The target is a rhodanese-related sulfurtransferase from Burkholderiaceae.

Target sequence: MIDSLTALQRWYESRCDGVWEHAHGIEVVTLDNPGWKVKLDGATSGKVIDLSIERNESDWISVRATSAEFTGYGGPGNLQELLLLAVEWIDWRATNDEGQSDR

Starting minibinder sequence: SDEAANRLIEGELSEEEFDAFVATPEGKEKMLAGVRIYARMMQNQPAVREFAAEVAGVSGLPAAEISLETMRELHRKQLELQAAWEAQQ

This is the structural model for those sequences.
């Protein structure tokens, strides 16, 4: 298993074709409340996610993802958790594409 | 119940459905948790900081002390702030 940064970097690199990256990509930014926002877009078969967890004031996540867009928010210590969810989102399509081995 | 909580946050419940959902301590806590999370998500809005402080204060009360009117007012404020935030995205 590769780490989340490597997986996200490879995904981004695989999408870049001279056109896609002008409108799509990966966004990782801080929130002034505080926390993190992680956004990926421009996919076609990502995992649908609707997840909201509050462990305490500084440890929380909220992720909404469609097949095309992943948007996650979390507390200041939740970046790695958000990135792992984003990797799960991109891997969903790869897992489904490899289902031919079941035949 | 989780589906009802999602519909509540999105403003999709009727007044009767909302009242029934928040009538229990569990429903109040689920709504307050969702509202707290949304307040943390909505950055660069000074009114959201004031609202977050209000929600934190209400969240510190025993559920029995939180009136239906208070829950309705927090919900209305959250929907207004969320709509303004989404219009800026």
């Amino acid at each position: 298993m590769i780490d989340s940064l490597t997986a996200l970097q490879r995904w981004y690199e695989s999408r870049c074709d001279g056109v896609w990256e002008h409108a799509h990509g990966i966004e990782v930014v801080t929130l002034d409340n505080p926390g993190w926002k992680v956004k990926l877009d421009g996919a076609t078969s990502g995992k649908v996610i609707d997840l909201s967890i509050e462990r305490n004031e500084s440890d929380w996540i909220s992720v909404r993802a469609t097949s095309a867009e992943f948007t996650g928010y979390g507390g200041p210590g939740n970046l790695q958790e958000l990135l792992l969810l984003a990797v799960e989102w991109i891997d969903w399509r790869a897992t489904n594409d490899e289902g031919q081995s079941d035949r | 119940s989780d589906e009802a909580a999602n519909r509540l946050i999105e403003g999709e419940l009727s007044e009767e459905e909302f009242d029934a959902f928040v009538a229990t301590p569990e429903g109040k806590e689920k709504m307050l948790a969702g509202v707290r999370i949304y307040a943390r998500m909505m950055q660069n809005q000074p009114a959201v900081r004031e609202f977050a402080a209000e929600v934190a204060g209400v969240s510190g009360l025993p559920a029995a002390e939180i009136s239906l009117e208070t829950m309705r007012e927090l919900h209305r404020k959250q929907l207004e702030l969320q709509a303004a935030w989404e219009a800026q995205q």

All structures and outcomes here are computed predictions, and none has been tested by experiment.

The first candidate carries R40L, in helix 3 of the binder. Arg40 forms a salt bridge with the target's Glu54, hydrogen-bonds to the backbone of Glu57, and lies against Glu57 and Trp60, while its own backbone bonds to Asn33. Predicted binding is much weaker than for the starting design, which remains the running best. The calculation cannot place the variant on the target reliably. Leucine is shorter and uncharged, so it probably cannot replace the polar contacts made by the tip of arginine.

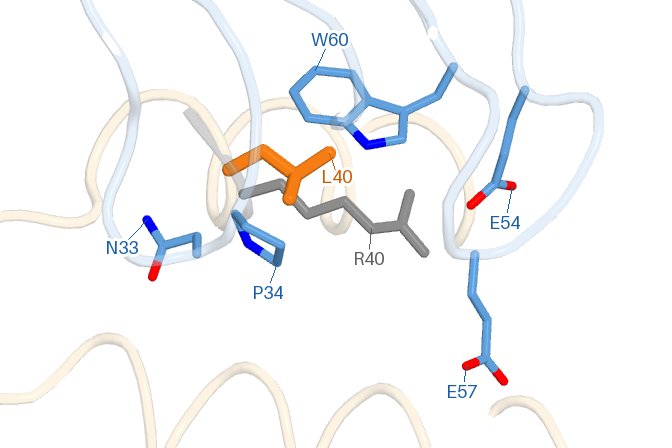
R40L laid onto the earlier design's pose, with the old side chain in gray, the new one in orange, and target residues Asn33, Pro34, Glu54, Glu57 and Trp60 in blue. Each close-up shows one of several predicted models, with close polar atoms joined by dashes; the description keeps to bonds found in a majority of the models.

The mutation M41G changes the neighboring position, where the binder's Met41 rests against the target's Trp60 and Tyr73. It is strongly disfavored by the calculation, and no dependable binding arrangement emerges. Glycine has no side chain to cover these aromatic rings, and its flexibility may also loosen helix 3.

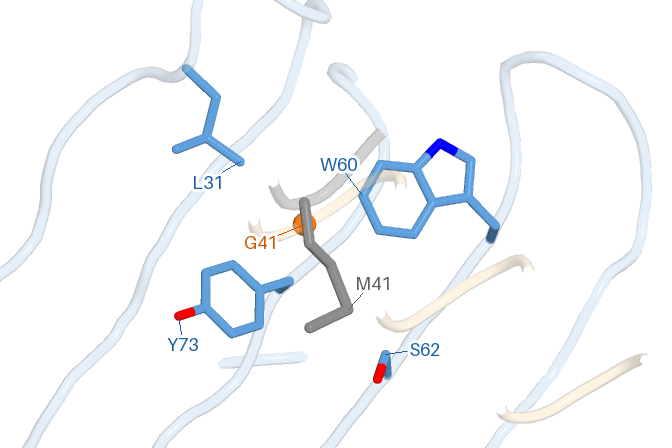
M41G beside target residues Leu31, Trp60, Ser62 and Tyr73.

In helix 4, R49N replaces a binder arginine that has no consistent contact with the target. Predicted binding is essentially unchanged, and the mutation is not kept. The asparagine only grazes the target's Asn33, which suggests that this position lies at the margin of the interface.

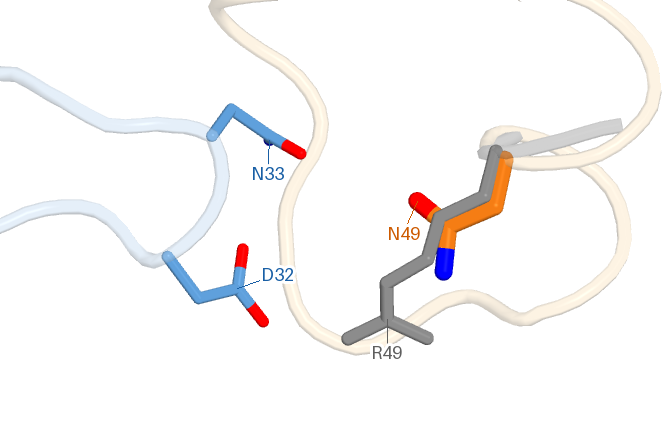
R49N with target residues Asp32 and Asn33.

Back in helix 3, R36Y puts tyrosine in place of the binder's Arg36, another salt-bridge partner of the target's Glu54. This is predicted to diminish binding greatly. The variant has no reliable docked position from which to read contacts, but a bulky, neutral ring is plausibly a poor substitute for a positive charge beside a carboxylate.

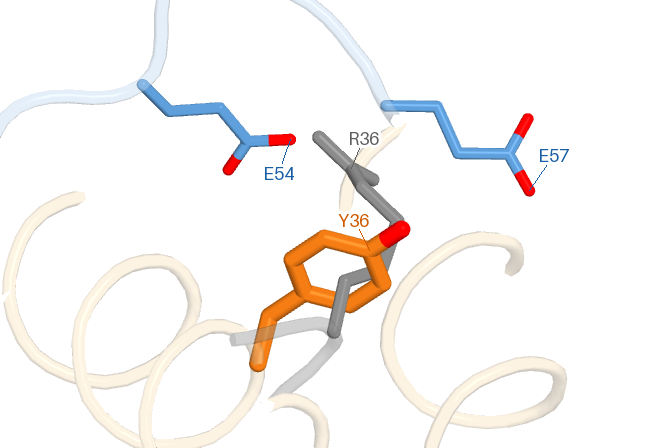
R36Y near target residues Glu54 and Glu57.

The candidate R36K exchanges the same arginine, paired with the target's Glu54, for lysine. The calculation strongly disfavors it and leaves the binder's placement uncertain. Taken with the tyrosine result, this suggests that positive charge alone is insufficient. Arginine reaches farther than lysine, and its flat guanidinium group can engage a carboxylate with a geometry that an amine cannot reproduce.

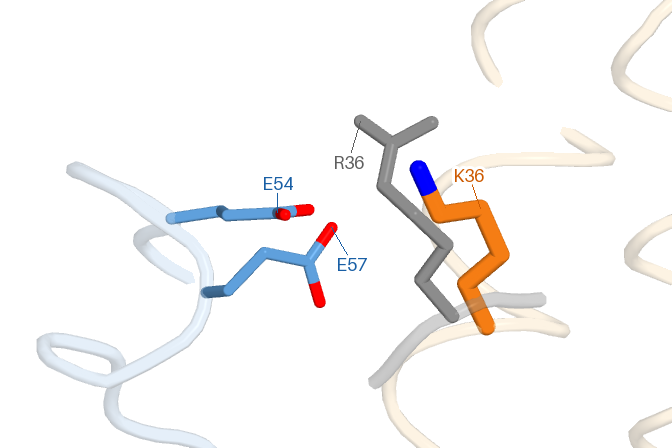
R36K near target residues Glu54 and Glu57.

Two mutations come together in E10R+Q43G. In helix 1, the binder's Glu10 forms a salt bridge with the target's Arg64, while Gln43, in a binder loop, lies against the target's Asp32 and hydrogen-bonds to its backbone. Predicted binding is much stronger, and this candidate becomes the running best.

Arg10 now forms a salt bridge with the target's Asp50 and rests against Arg64 despite their like charges. Gly43 only brushes the target's Asp32 and Asn33. Elsewhere, the binder's Asn6 gains packing against Asp50 and a hydrogen bond to its backbone, while the binder's Met42 loses its backbone bond to Asn33. Helix 1 may be better anchored, or glycine may let the loop relax, but this comparison cannot separate the two effects.

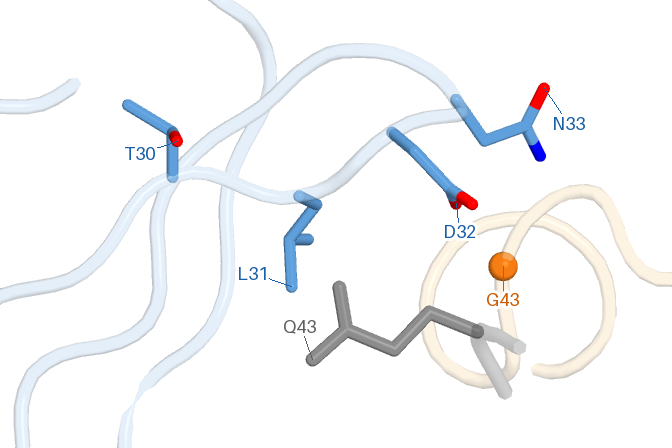
Q43G with target residues Thr30, Leu31, Asp32 and Asn33.

On this new background, N44A alters the binder's Asn44, a loop residue that sits against the target's Asp32 and bonds to it through the main chain. The calculation shows no real preference, so asparagine stays. Alanine preserves both the packing and the hydrogen bond, presumably because a bond made by the backbone asks little of the side chain.

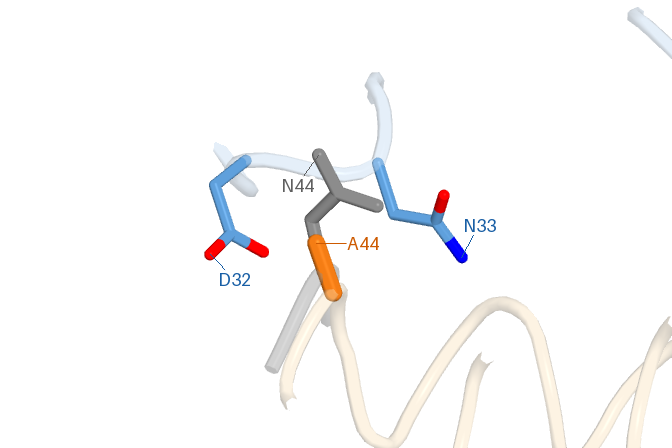
N44A beside target residues Asp32 and Asn33.

The mutation N6M replaces the binder's Asn6, which nestles against the target's Asp50 and hydrogen-bonds to both its side chain and its backbone. Predicted binding is weaker. Methionine makes only glancing contact with the target's Asp50 and Ser52. The likely cost is the loss of the amide, which suits this polar site better than a hydrophobic chain does.

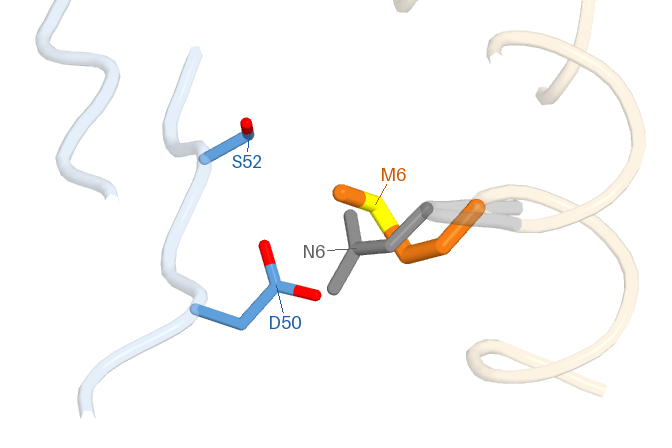
N6M beside target residues Asp50 and Ser52.

The candidate R10D+R40A changes two binder arginines. Arg10 pairs with the target's Asp50 and lies along Arg64, while Arg40 pairs with the target's Glu54 and contacts Glu57 and Trp60. Together the mutations are predicted to diminish binding sharply, and no trustworthy complex results. Aspartate could be repelled by Asp50, and alanine lacks the reach and charge of Arg40. The earlier R40L result makes position 40 a plausible contributor, although each mutation's share is unknown.

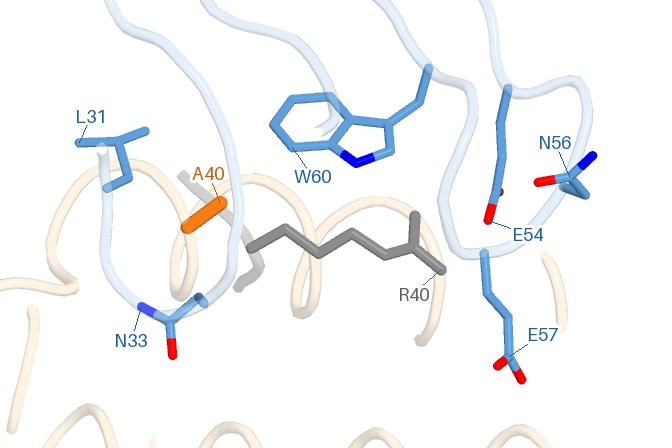
R40A among target residues including Asn33, Glu54, Glu57 and Trp60.

In N6K+G43R, lysine replaces the binder's Asn6, hydrogen-bonded to the target's Asp50, and arginine replaces Gly43, which lightly touches the target's Asp32 and Asn33. The pair is disfavored by the calculation. Lys6 still lies against Asp50 and bonds to its backbone but loses the bond to its side chain, and Arg43 makes only the faint contacts that glycine did. Neither new charge forms a salt bridge, despite the nearby aspartates. The lost hydrogen bond, reduced loop flexibility, or both could be responsible.

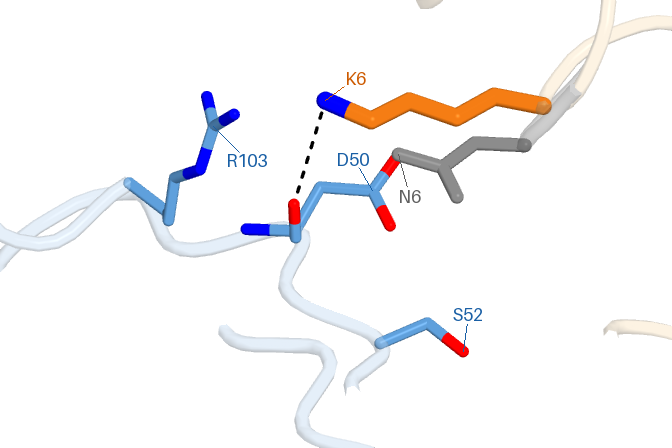
N6K with target residues Asp50, Ser52 and Arg103.

The mutation I37H falls in helix 3, where the binder's Ile37 fits against the target's Glu54 and Trp60. Predicted binding is far weaker, with no well-defined placement of the binder. Isoleucine probably supplies a compact nonpolar surface for the tryptophan ring and the carbon chain of the glutamate, which a flat, polar histidine would match poorly.

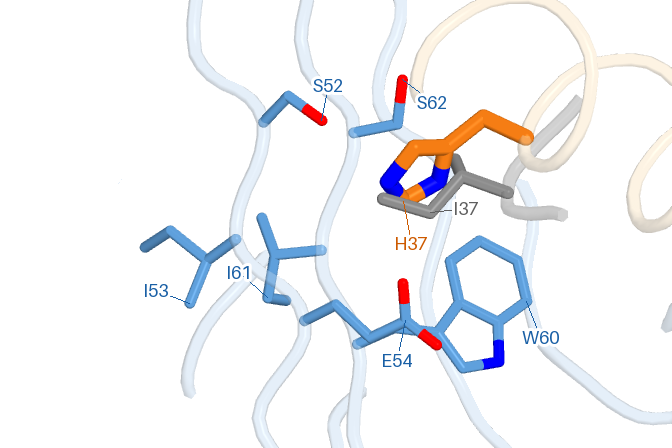
I37H among target residues including Ser52, Glu54, Trp60 and Ser62.

With M41I, isoleucine takes the place of the binder methionine that contacts the target's Trp60 and Tyr73. The change is predicted to boost binding, and it joins E10R+Q43G in the running best. Ile41 touches the same rings. The binder's Ala33 now meets the target's Glu54, while the binder's Trp85 loses contact with Tyr73. A branched, less flexible side chain may seat helix 3 better while retaining the hydrophobic cover that glycine removes.

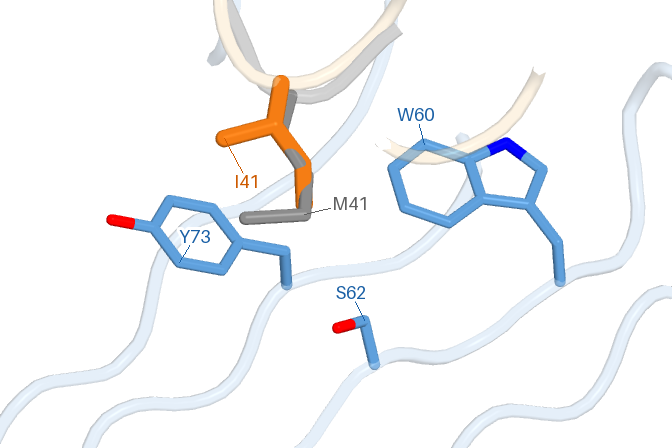
M41I beside target residues Trp60, Ser62 and Tyr73.

Also in helix 3, Y38F removes the hydroxyl from the binder's Tyr38, which makes no sustained contact with the target. Predicted binding stays about level, and the running best keeps tyrosine. Phenylalanine does not engage the target either, so the hydroxyl appears to matter little.

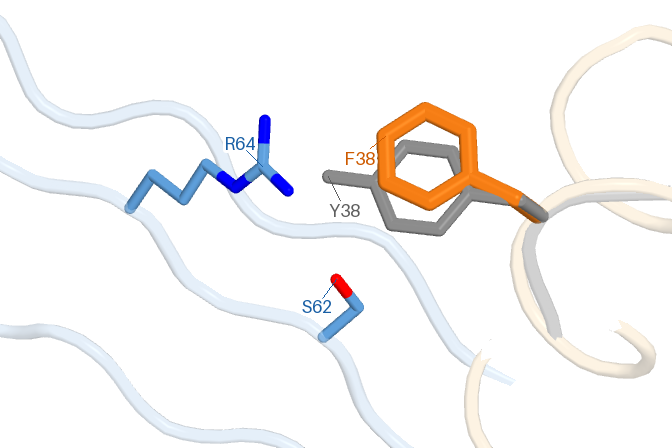
Y38F with target residues Ser62 and Arg64.

The candidate R10L substitutes leucine for the binder's Arg10, which forms a salt bridge with the target's Asp50 and leans on Arg64. The calculation disfavors it. Leucine scarcely reaches Arg64, the salt bridge disappears, and the binder's Asn6 loses its hydrogen bond to the Asp50 backbone. Because this mutation stands alone, it supports a role for Arg10 itself, probably in holding helix 1 close to Asp50.

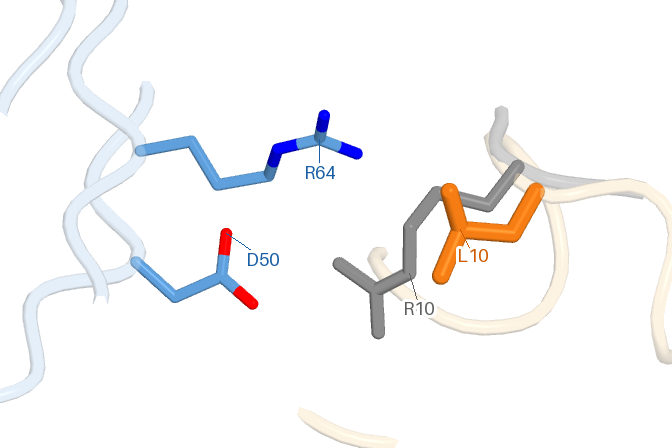
R10L with target residues Asp50 and Arg64.

In R10M+I41A, methionine replaces that same arginine beside the target's Asp50 and Arg64, and alanine replaces the binder's Ile41 against the target's Trp60 and Tyr73. Predicted binding is much weaker. Met10 rests on Arg64 but has no salt bridge, and Ala41 still touches both rings. The binder's Trp85 regains contact with Tyr73, while its Ala33 parts from the target's Glu54. The missing charge and the smaller hydrophobic surface may both contribute, since a residue can touch the same partners while covering much less of them.

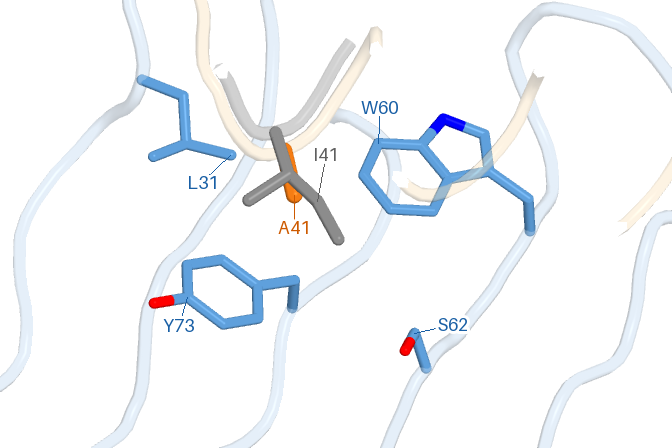
I41A beside target residues Leu31, Trp60, Ser62 and Tyr73.

The mutation N44D returns to the binder loop. In the running best, Asn44 lies against the target's Asp32, bonds to it through its own main chain, and also hydrogen-bonds to the Asp32 backbone. Aspartate is predicted to diminish binding. Only the bond from the binder's main chain survives. Since alanine was tolerated here, repulsion between neighboring carboxylates is a likelier explanation than a need for the amide.

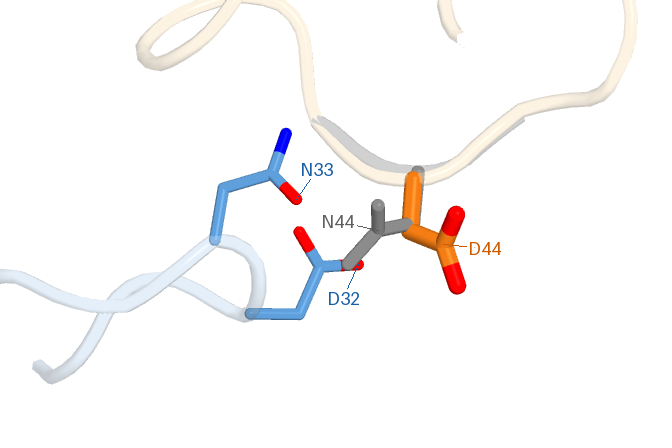
N44D beside target residues Asp32 and Asn33.

The candidate N44S replaces the same asparagine, with its packing and hydrogen bonds at the target's Asp32, by serine. There is no appreciable change in predicted binding, and Asn44 is retained. Serine keeps the main-chain bond and makes a side-chain hydrogen bond to Asp32. This fits a position that accepts various small, neutral residues.

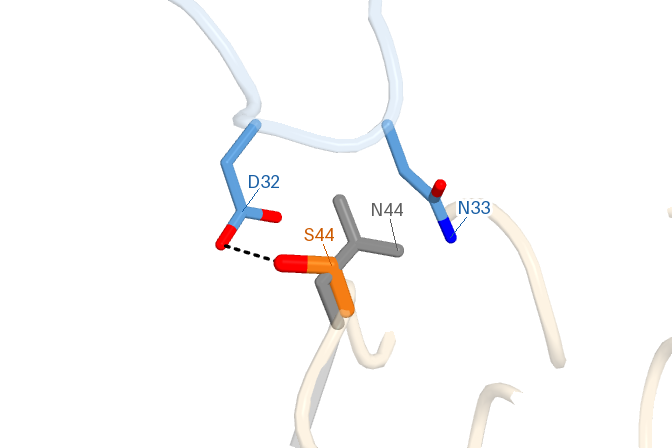
N44S beside target residues Asp32 and Asn33.

With Y38Q, glutamine replaces the binder's Tyr38, which has no regular partner on the target. The mutation is favored by the calculation and enters the running best. Gln38 only skims the target's Ser62, so the contacts do not explain the gain. Given that phenylalanine made no difference, removing the bulky ring may matter, but that remains a conjecture.

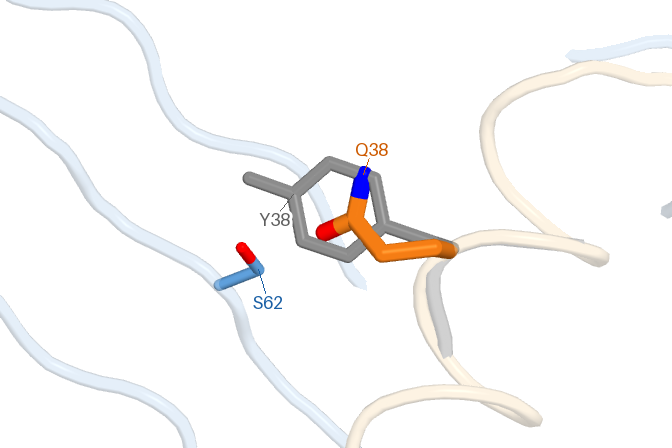
Y38Q with target residue Ser62.

The best design overall carries E10R+Y38Q+M41I+Q43G. Its predicted binding is much stronger than that of the starting design, and its interface is modelled with confidence.

Final sequence: SDEAANRLIRGELSEEEFDAFVATPEGKEKMLAGVRIQARIMGNQPAVREFAAEVAGVSGLPAAEISLETMRELHRKQLELQAAWEAQQ

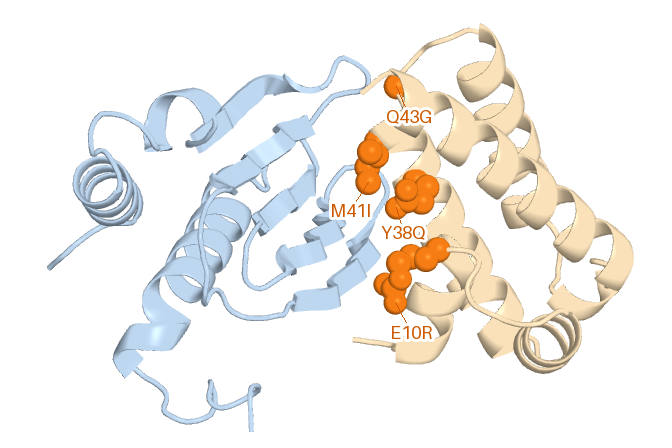
The whole final complex, with the target in pale blue, the binder in pale orange, and side chains that differ from the start as orange spheres.

Against this target, the predictions favor an interface centered on binder helix 3. They call for arginine at binder positions 36 and 40 to pair with the target's Glu54, and even lysine is a poor substitute at 36. They also favor substantial hydrophobic side chains at 37 and 41 to cover the patch formed by the target's Trp60 and Tyr73, with isoleucine the best of those tried at both. Helix 1 supplies a second anchor at the target's Asp50, through hydrogen bonding from Asn6 and a salt bridge from Arg10.

Around that core, the calculation accepts a small, neutral residue at binder position 44, next to the target's Asp32, and prefers glutamine to an aromatic ring at 38. Glycine at 43 belongs to the favored combination, though its own contribution is never isolated. The changes to avoid, by these predictions, are replacing the arginines that meet Glu54, putting histidine at 37, stripping the side chain from 41, making 6 or 10 hydrophobic, and placing a negative charge at 44.